The target is elongation factor 1-beta from Archaea.

Target sequence: MNGMGRLITRVKIMPADIDVNLDALVEKVKGKMPDGVQVKRYSKEPIAFGINALLLDMVMDEDTADTDSLEEGLRSIDGVGEVEIVSMSRESARL

Starting binder, a nanobody numbered sequentially along its chain: EVQLVESGGGLVQAGGSLRLSCVASGINLSRRSNAWYRQPPGNERDWVATILGRIAFYADSVKGRFTVSRDNAKNTLYLQMNSLEPEDTATYYCWDAKSKIWGQGTLVTVSS

The predicted pose of the binder on its target:
């Protein structure tokens, strides 16, 4: 039994083409996340003039976190190109 | 029918150079995210480089040695590989992010 709380997984998503609307893409992501995974916040990271990547903070249960499945799921969404796990952290530790 | 066809792989000595091509049909590569991935023998497929519009991104292991480019008139993605090392040995695949289509791959073998 793991009572250590939840993971915040920061994911960087490159758009599949330069015409992708990132706000609309976030809504697609939210609609396709499995149980136990939520988008907590997002931002747009400039990568070139007029082109942004999508940066997502995703909350996941530590017990059931499966980052391989998360990446595959995200890569399958229309408008998503490359997906990178940037970092993972715990919200808090209880000992 | 959408196809991506890689070519240009082969055997090359360490320190050498090789240029890979990926010709697309059935889609127009312009403005898209297109990428090169590679799969070393017995390992998972790893990201190498991406071109999105006109902007290129590289894995740390290939920065400064590899260059991705795209010729929109020829609908062709390129990977110029310089200063090749034995660890660059892999099957190289091109990928179109929008269509989610992969090519069949081209084998690059770098001998020491």
């Amino acid at each position: 039994m793991n009572g250590m709380g939840r993971l915040i997984t920061r994911v960087k998503i490159m758009p599949a083409d330069i015409d992708v609307n990132l706000d609309a893409l976030v809504e697609k992501v939210k609609g396709k996340m499995p149980d136990g995974v939520q988008v907590k916040r997002y931002s747009k990271e400039p990568i070139a003039f007029g082109i942004n990547a999508l940066l997502l903070d995703m909350v996941m249960d530590e017990d059931t976190a499966d980052t391989d499945s998360l990446e595959e799921g995200l890569r399958s969404i229309d408008g998503v190109g490359e997906v990178e796990i940037v970092s993972m952290s715990r919200e808090s530790a209880r000992l | 029918e959408v196809q991506l066809v890689e070519s240009g792989g082969g055997l090359v000595q360490a320190g050498g150079s090789l240029r890979l091509s990926c010709v697309a049909s059935g889609i127009n590569l312009s403005r898209r995210s297109n990428a090169w991935y590679r799969q070393p023998p017995g390992n998972e497929r790893d990201w190498v480089a991406t071109i999105l519009g006109r902007i290129a991104f590289y894995a740390d292991s290939v920065k400064g040695r590899f260059t991705v480019s795209r010729d929109n008139a020829k609908n062709t993605l390129y990977l110029q590989m310089n200063s090749l090392e034995p660890e660059d040995t892999a099957t190289y695949y091109c990928w179109d992010a929008k269509s989610k289509i992969w090519g069949q791959g081209t084998l690059v073998t770098v001998s020491s």

All structures and effects on binding here are a model's predictions, and none has been measured.

## Trial 1: positions 33 and 55

We change the binder's serine 33 to leucine and isoleucine 55 to leucine. The variant is predicted to engage the target more strongly than the starting design.

In CDR1, the first binding loop, Leu33 keeps the backbone hydrogen bond to target Ala16 and trades serine's bond to Glu82 for packing against Met14, Gly81 and Glu82. Binder Trp47 now bonds to Glu82. In CDR2, Leu55 extends the contact from target Ala48 to Ile47, Phe49 and Ile51. Either leucine could help by burying nonpolar surface. Both enter the parent sequence, our best design so far.

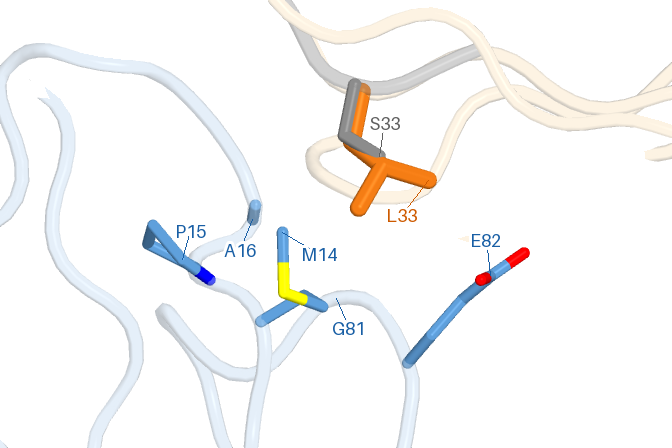
Serine 33 to leucine near target Met14, Ala16 and Glu82, with the old side chain gray, the new one orange and the target blue. Only one of the repeated predictions is pictured each time, with dashes for its possible hydrogen bonds; only those that persist from model to model count as bonds in the text.

## Trial 2: positions 33 and 100

Next we change leucine 33 to tyrosine and lysine 100 to tyrosine. The predicted effect is much weaker binding, so we keep neither.

The model cannot place this variant reliably. Tyrosine may be too bulky for Leu33's site, and it lacks the charged amine with which Lys100, in CDR3, can bond to the target backbone at Arg75, Ile77 and Val80. We cannot separate these explanations.

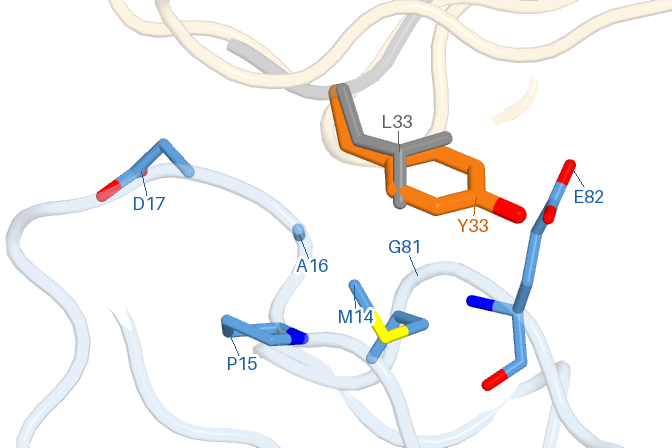
Leucine 33 to tyrosine, overlaid on the earlier pose near target Met14, Ala16 and Glu82.

## Trial 3: position 54

Changing arginine 54 to alanine gives a predicted gain in affinity, and the replacement stays.

This CDR2 arginine lies against target Phe49, whereas alanine makes no lasting contact. Lost contact does not explain a gain, though a long, charged side chain may be costly to hold beside a hydrophobic ring.

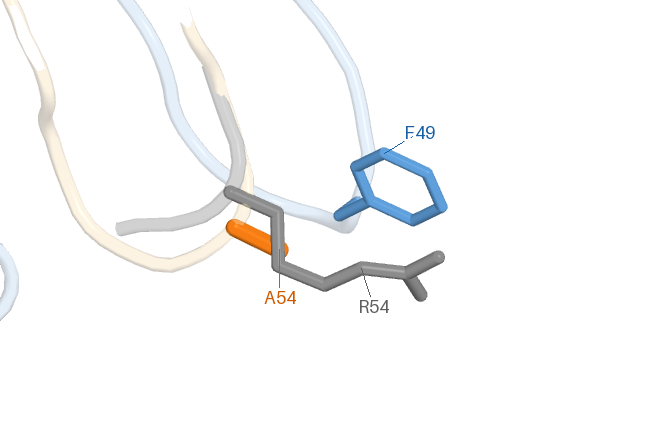
Arginine 54 to alanine beside target Phe49.

## Trial 4: position 52

We change leucine 52 to serine. The modeled complex suggests that binding loosens greatly, so leucine remains.

Leu52, in CDR2, rests against target Pro15, Asp17 and Ile18. With serine, no dependable arrangement emerges. A small polar group probably leaves this patch poorly covered.

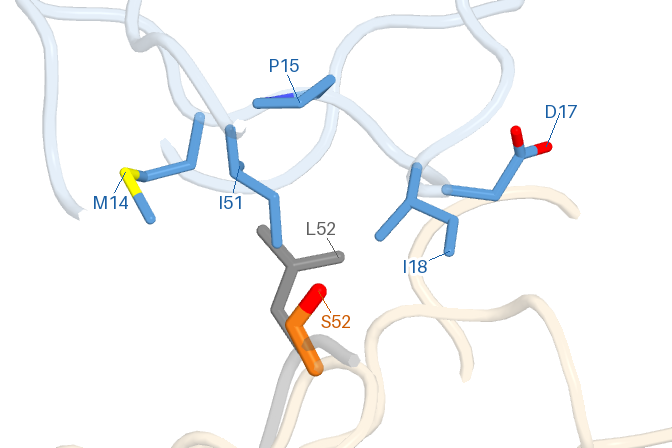
Leucine 52 to serine, overlaid on the earlier pose near target Pro15, Asp17 and Ile18.

## Trial 5: positions 32 and 52

With arginine 32 to lysine and leucine 52 to isoleucine, the binder is predicted to engage far less strongly than the parent sequence. We discard both.

In CDR1, Lys32 touches target Asp17 as arginine does. Ile52 holds Asp17 and Ile18 but loses Pro15. A new salt bridge from binder Lys98 to target Asp78 does not rescue the pair, and either replacement could be responsible.

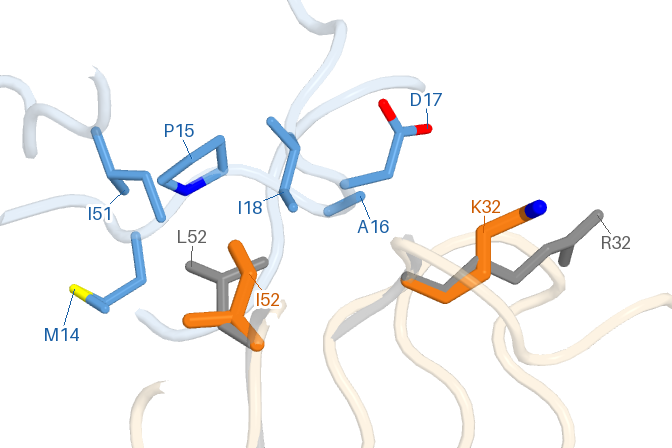
Leucine 52 to isoleucine and arginine 32 to lysine near target Pro15, Asp17 and Ile18.

## Trial 6: positions 31 and 95

Now we change arginine 31 to phenylalanine and tryptophan 95 to histidine. Binding is expected to get much weaker, and neither is retained.

In CDR1, Phe31 preserves the packing and backbone bond with target Ile18, but has no charge to continue the salt bridge to Asp19. In CDR3, the smaller His95 loses tryptophan's contact with target Gly81. Both losses are plausible causes.

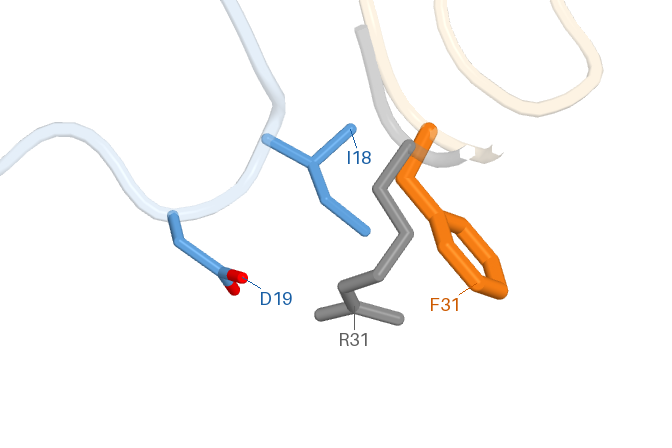
Arginine 31 to phenylalanine beside target Ile18 and Asp19.

## Trial 7: position 52

Changing leucine 52 to phenylalanine brings a predicted loss of affinity, so the parent sequence stands.

The ring keeps leucine's partners and also reaches target Met14, Ile47 and Ile51. Touching more residues need not mean fitting better, and a rigid ring may crowd this site.

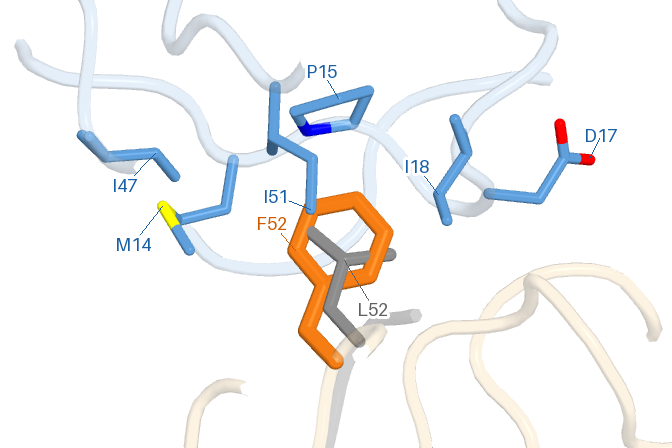
Leucine 52 to phenylalanine among target Met14, Pro15, Ile18, Ile47 and Ile51.

## Trial 8: position 98

For lysine 98 to arginine, the modeled complex suggests essentially unchanged binding. We keep lysine.

Both residues form a salt bridge from CDR3 to target Asp17. Arginine adds another to Asp78 and leans on Ala16. The cost of stripping water from those charges may cancel the benefit.

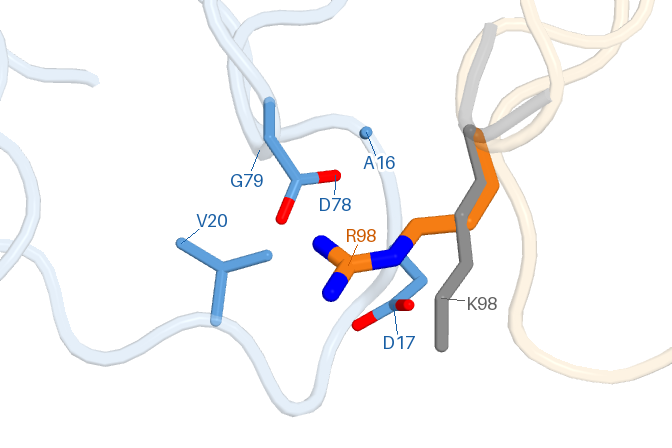
Lysine 98 to arginine near target Ala16, Asp17 and Asp78.

## Trial 9: position 52

With leucine 52 to isoleucine alone, the binder is predicted to engage about as strongly as the parent sequence, which we retain.

Isoleucine again loses target Pro15 while keeping Asp17 and Ile18, so a similarly sized aliphatic group seems sufficient. That implicates Lys32, alone or in combination, in trial 5's loss.

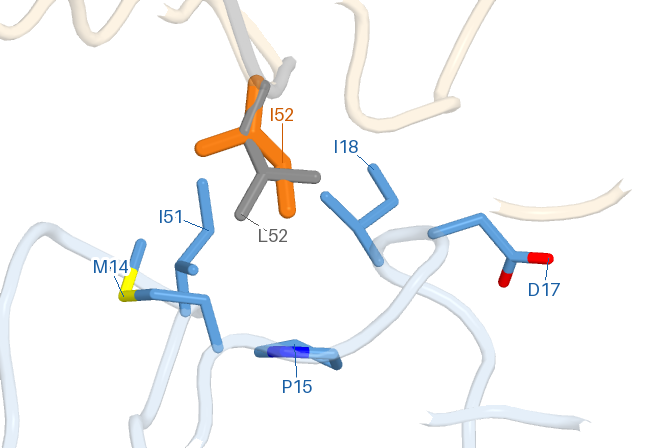
Leucine 52 to isoleucine near target Pro15, Asp17 and Ile18.

## Trial 10: positions 31 and 32

We change arginine 31 to lysine and arginine 32 to glutamate. The computed result is far weaker binding, and both arginines stay.

Lys31 preserves the contacts with target Ile18 and Asp19, including the salt bridge. Glu32 still touches target Asp17, but now two negative charges meet. Repulsion is a reasonable suspect, although this pair does not isolate it.

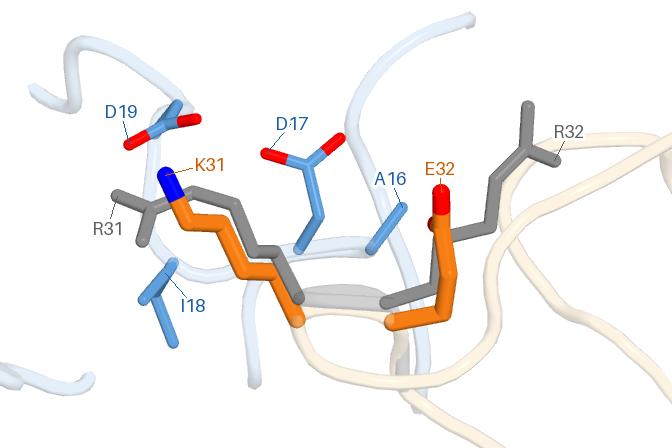
Arginine 31 to lysine and arginine 32 to glutamate near target Asp17, Ile18 and Asp19.

## Trial 11: position 33

Changing leucine 33 to lysine causes a large predicted loss of affinity, so we reject it.

Leucine packs against target Ala16 and Glu82, while the lysine variant has no trustworthy placement. Despite the nearby acid, this site probably accommodates a compact hydrophobic group better than a long, charged one.

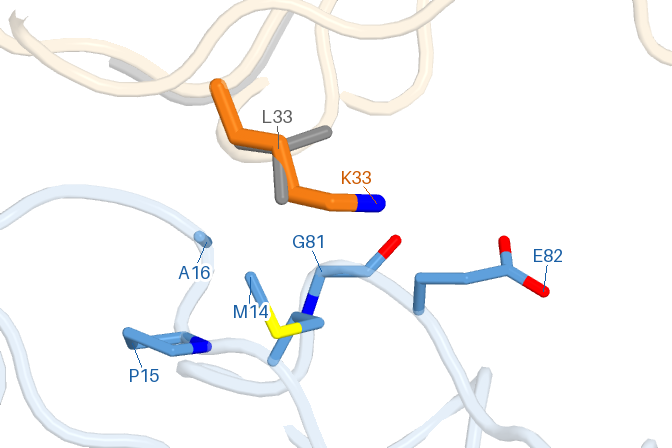
Leucine 33 to lysine near target Met14, Ala16 and Glu82.

## Trial 12: positions 33 and 57

Here we change leucine 33 to serine and phenylalanine 57 to methionine. The modeled complex points to much looser binding, and the pair is dropped.

Ser33 keeps its contacts with target Ala16 but no longer covers Glu82. Binder Arg32 and Ala97 also lose their contacts with target Asp17 and Gly81, respectively. In CDR2, Met57 meets target Met14 as phenylalanine does. The contacts cast suspicion on serine without proving it responsible.

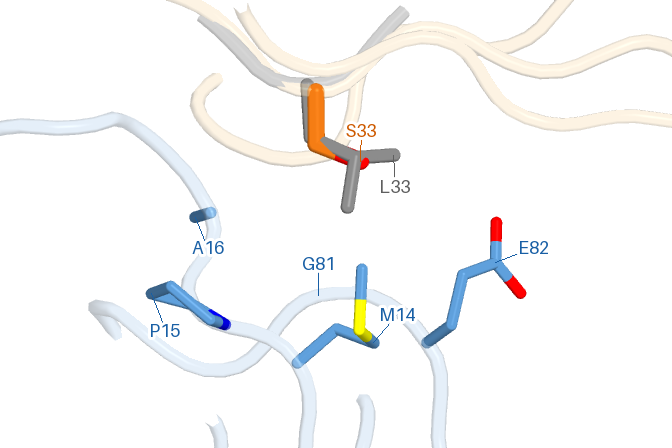
Leucine 33 to serine near target Met14, Ala16 and Glu82.

## Trial 13: position 50

With threonine 50 to alanine, the binder is predicted to engage less strongly, so threonine stays.

Thr50, in CDR2, both packs against target Glu82 and hydrogen bonds to it. Alanine does neither, presumably leaving the carboxylate less well supported.

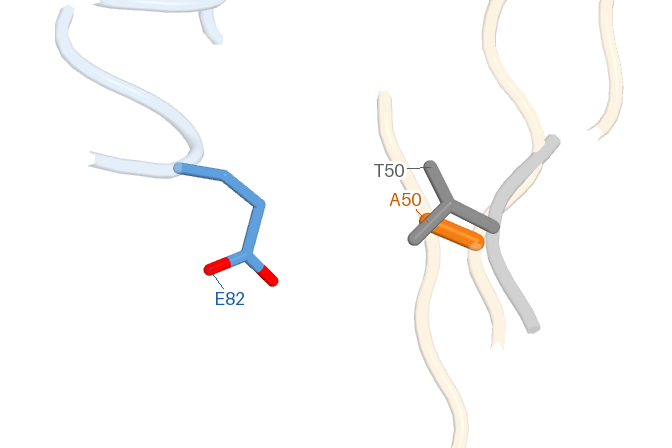
Threonine 50 to alanine beside target Glu82.

## Trial 14: positions 32 and 50

We change arginine 32 to leucine and threonine 50 to serine. The predicted effect is weaker binding, and neither is carried forward.

Leu32 still touches target Asp17 but offers it no positive charge. Ser50 keeps the hydrogen bond to target Glu82 but, lacking threonine's methyl group, loses the packing. Either could matter.

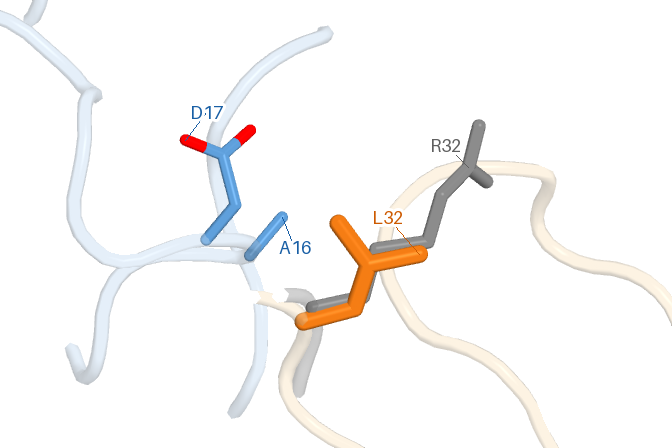
Arginine 32 to leucine near target Ala16 and Asp17.

## Trial 15: position 57

Changing phenylalanine 57 to methionine alone yields a predicted affinity gain, and it joins the parent sequence.

Target Met14 remains its partner. Nearby, binder Ala54 now touches target Phe49, while Leu55 releases Ala48. Flexible methionine may let the loop settle better. This also points to Ser33 as the likely liability in trial 12.

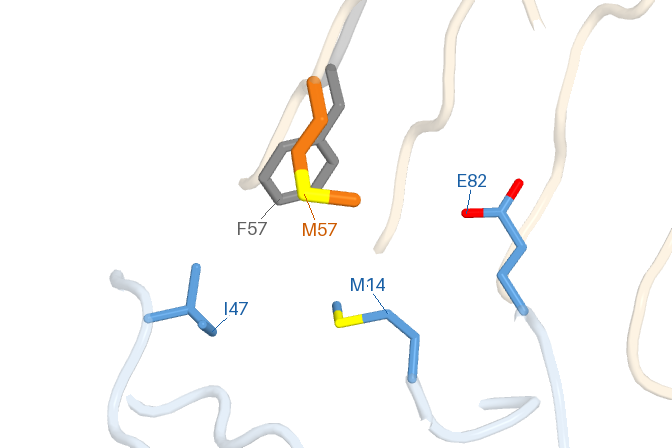
Phenylalanine 57 to methionine near target Met14, Ile47 and Glu82.

## Trial 16: position 55

We change leucine 55 to isoleucine. The modeled complex suggests looser binding, so leucine stays.

Isoleucine keeps target Ile47 and Ile51 and adds Ala48, but binder Ala54 loses Phe49. Branching closer to the backbone may shift the loop unfavorably.

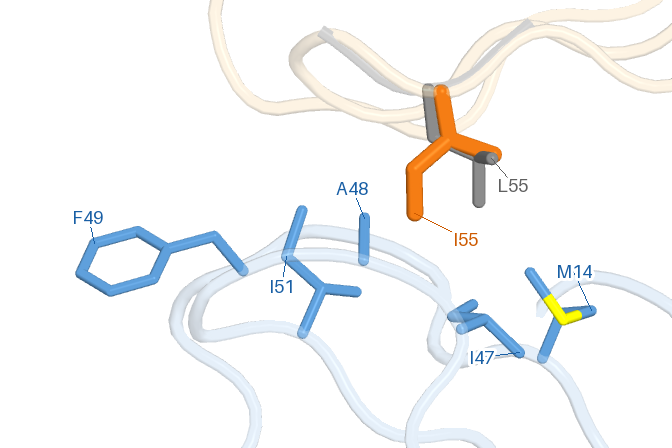
Leucine 55 to isoleucine near target Ile47, Ala48, Phe49 and Ile51.

## The resulting design

The best design comes from trial 15. It carries Leu33, Ala54, Leu55 and Met57, and is predicted to bind far more strongly than the starting nanobody.

Final sequence: EVQLVESGGGLVQAGGSLRLSCVASGINLSRRLNAWYRQPPGNERDWVATILGALAMYADSVKGRFTVSRDNAKNTLYLQMNSLEPEDTATYYCWDAKSKIWGQGTLVTVSS

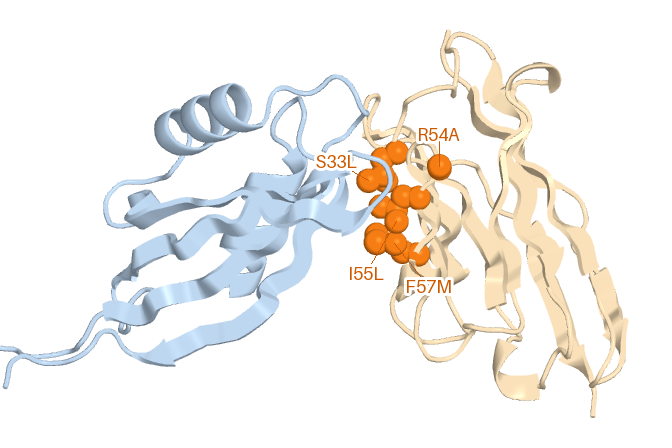
The whole final complex, with the target pale blue, the binder pale orange and side chains differing from the start as orange spheres.

## What this target wants

The predictions favor moderately sized hydrophobic side chains at binder positions 33, 52, 55 and 57, covering target Met14, Ala16, Ile18, Ile47 and Ile51. That means leucine at 33 and 55, leucine or isoleucine at 52, and methionine at 57, with a small alanine at 54 beside target Phe49.

They also favor partners for the target's acids: Arg31 for Asp19, lysine or arginine at 98 for Asp17, and Thr50 for Glu82, which binder Tyr37 and Trp47 also hydrogen bond. Arg31, Arg32, Trp95 and Lys100 seem worth preserving, though each is tested only in pairs.

The predictions argue against lysine at 33, serine or phenylalanine at 52, alanine at 50 and, less certainly, serine or tyrosine at 33 and an acid at 32. They favor a well-fitting side chain over one that merely touches more of the target.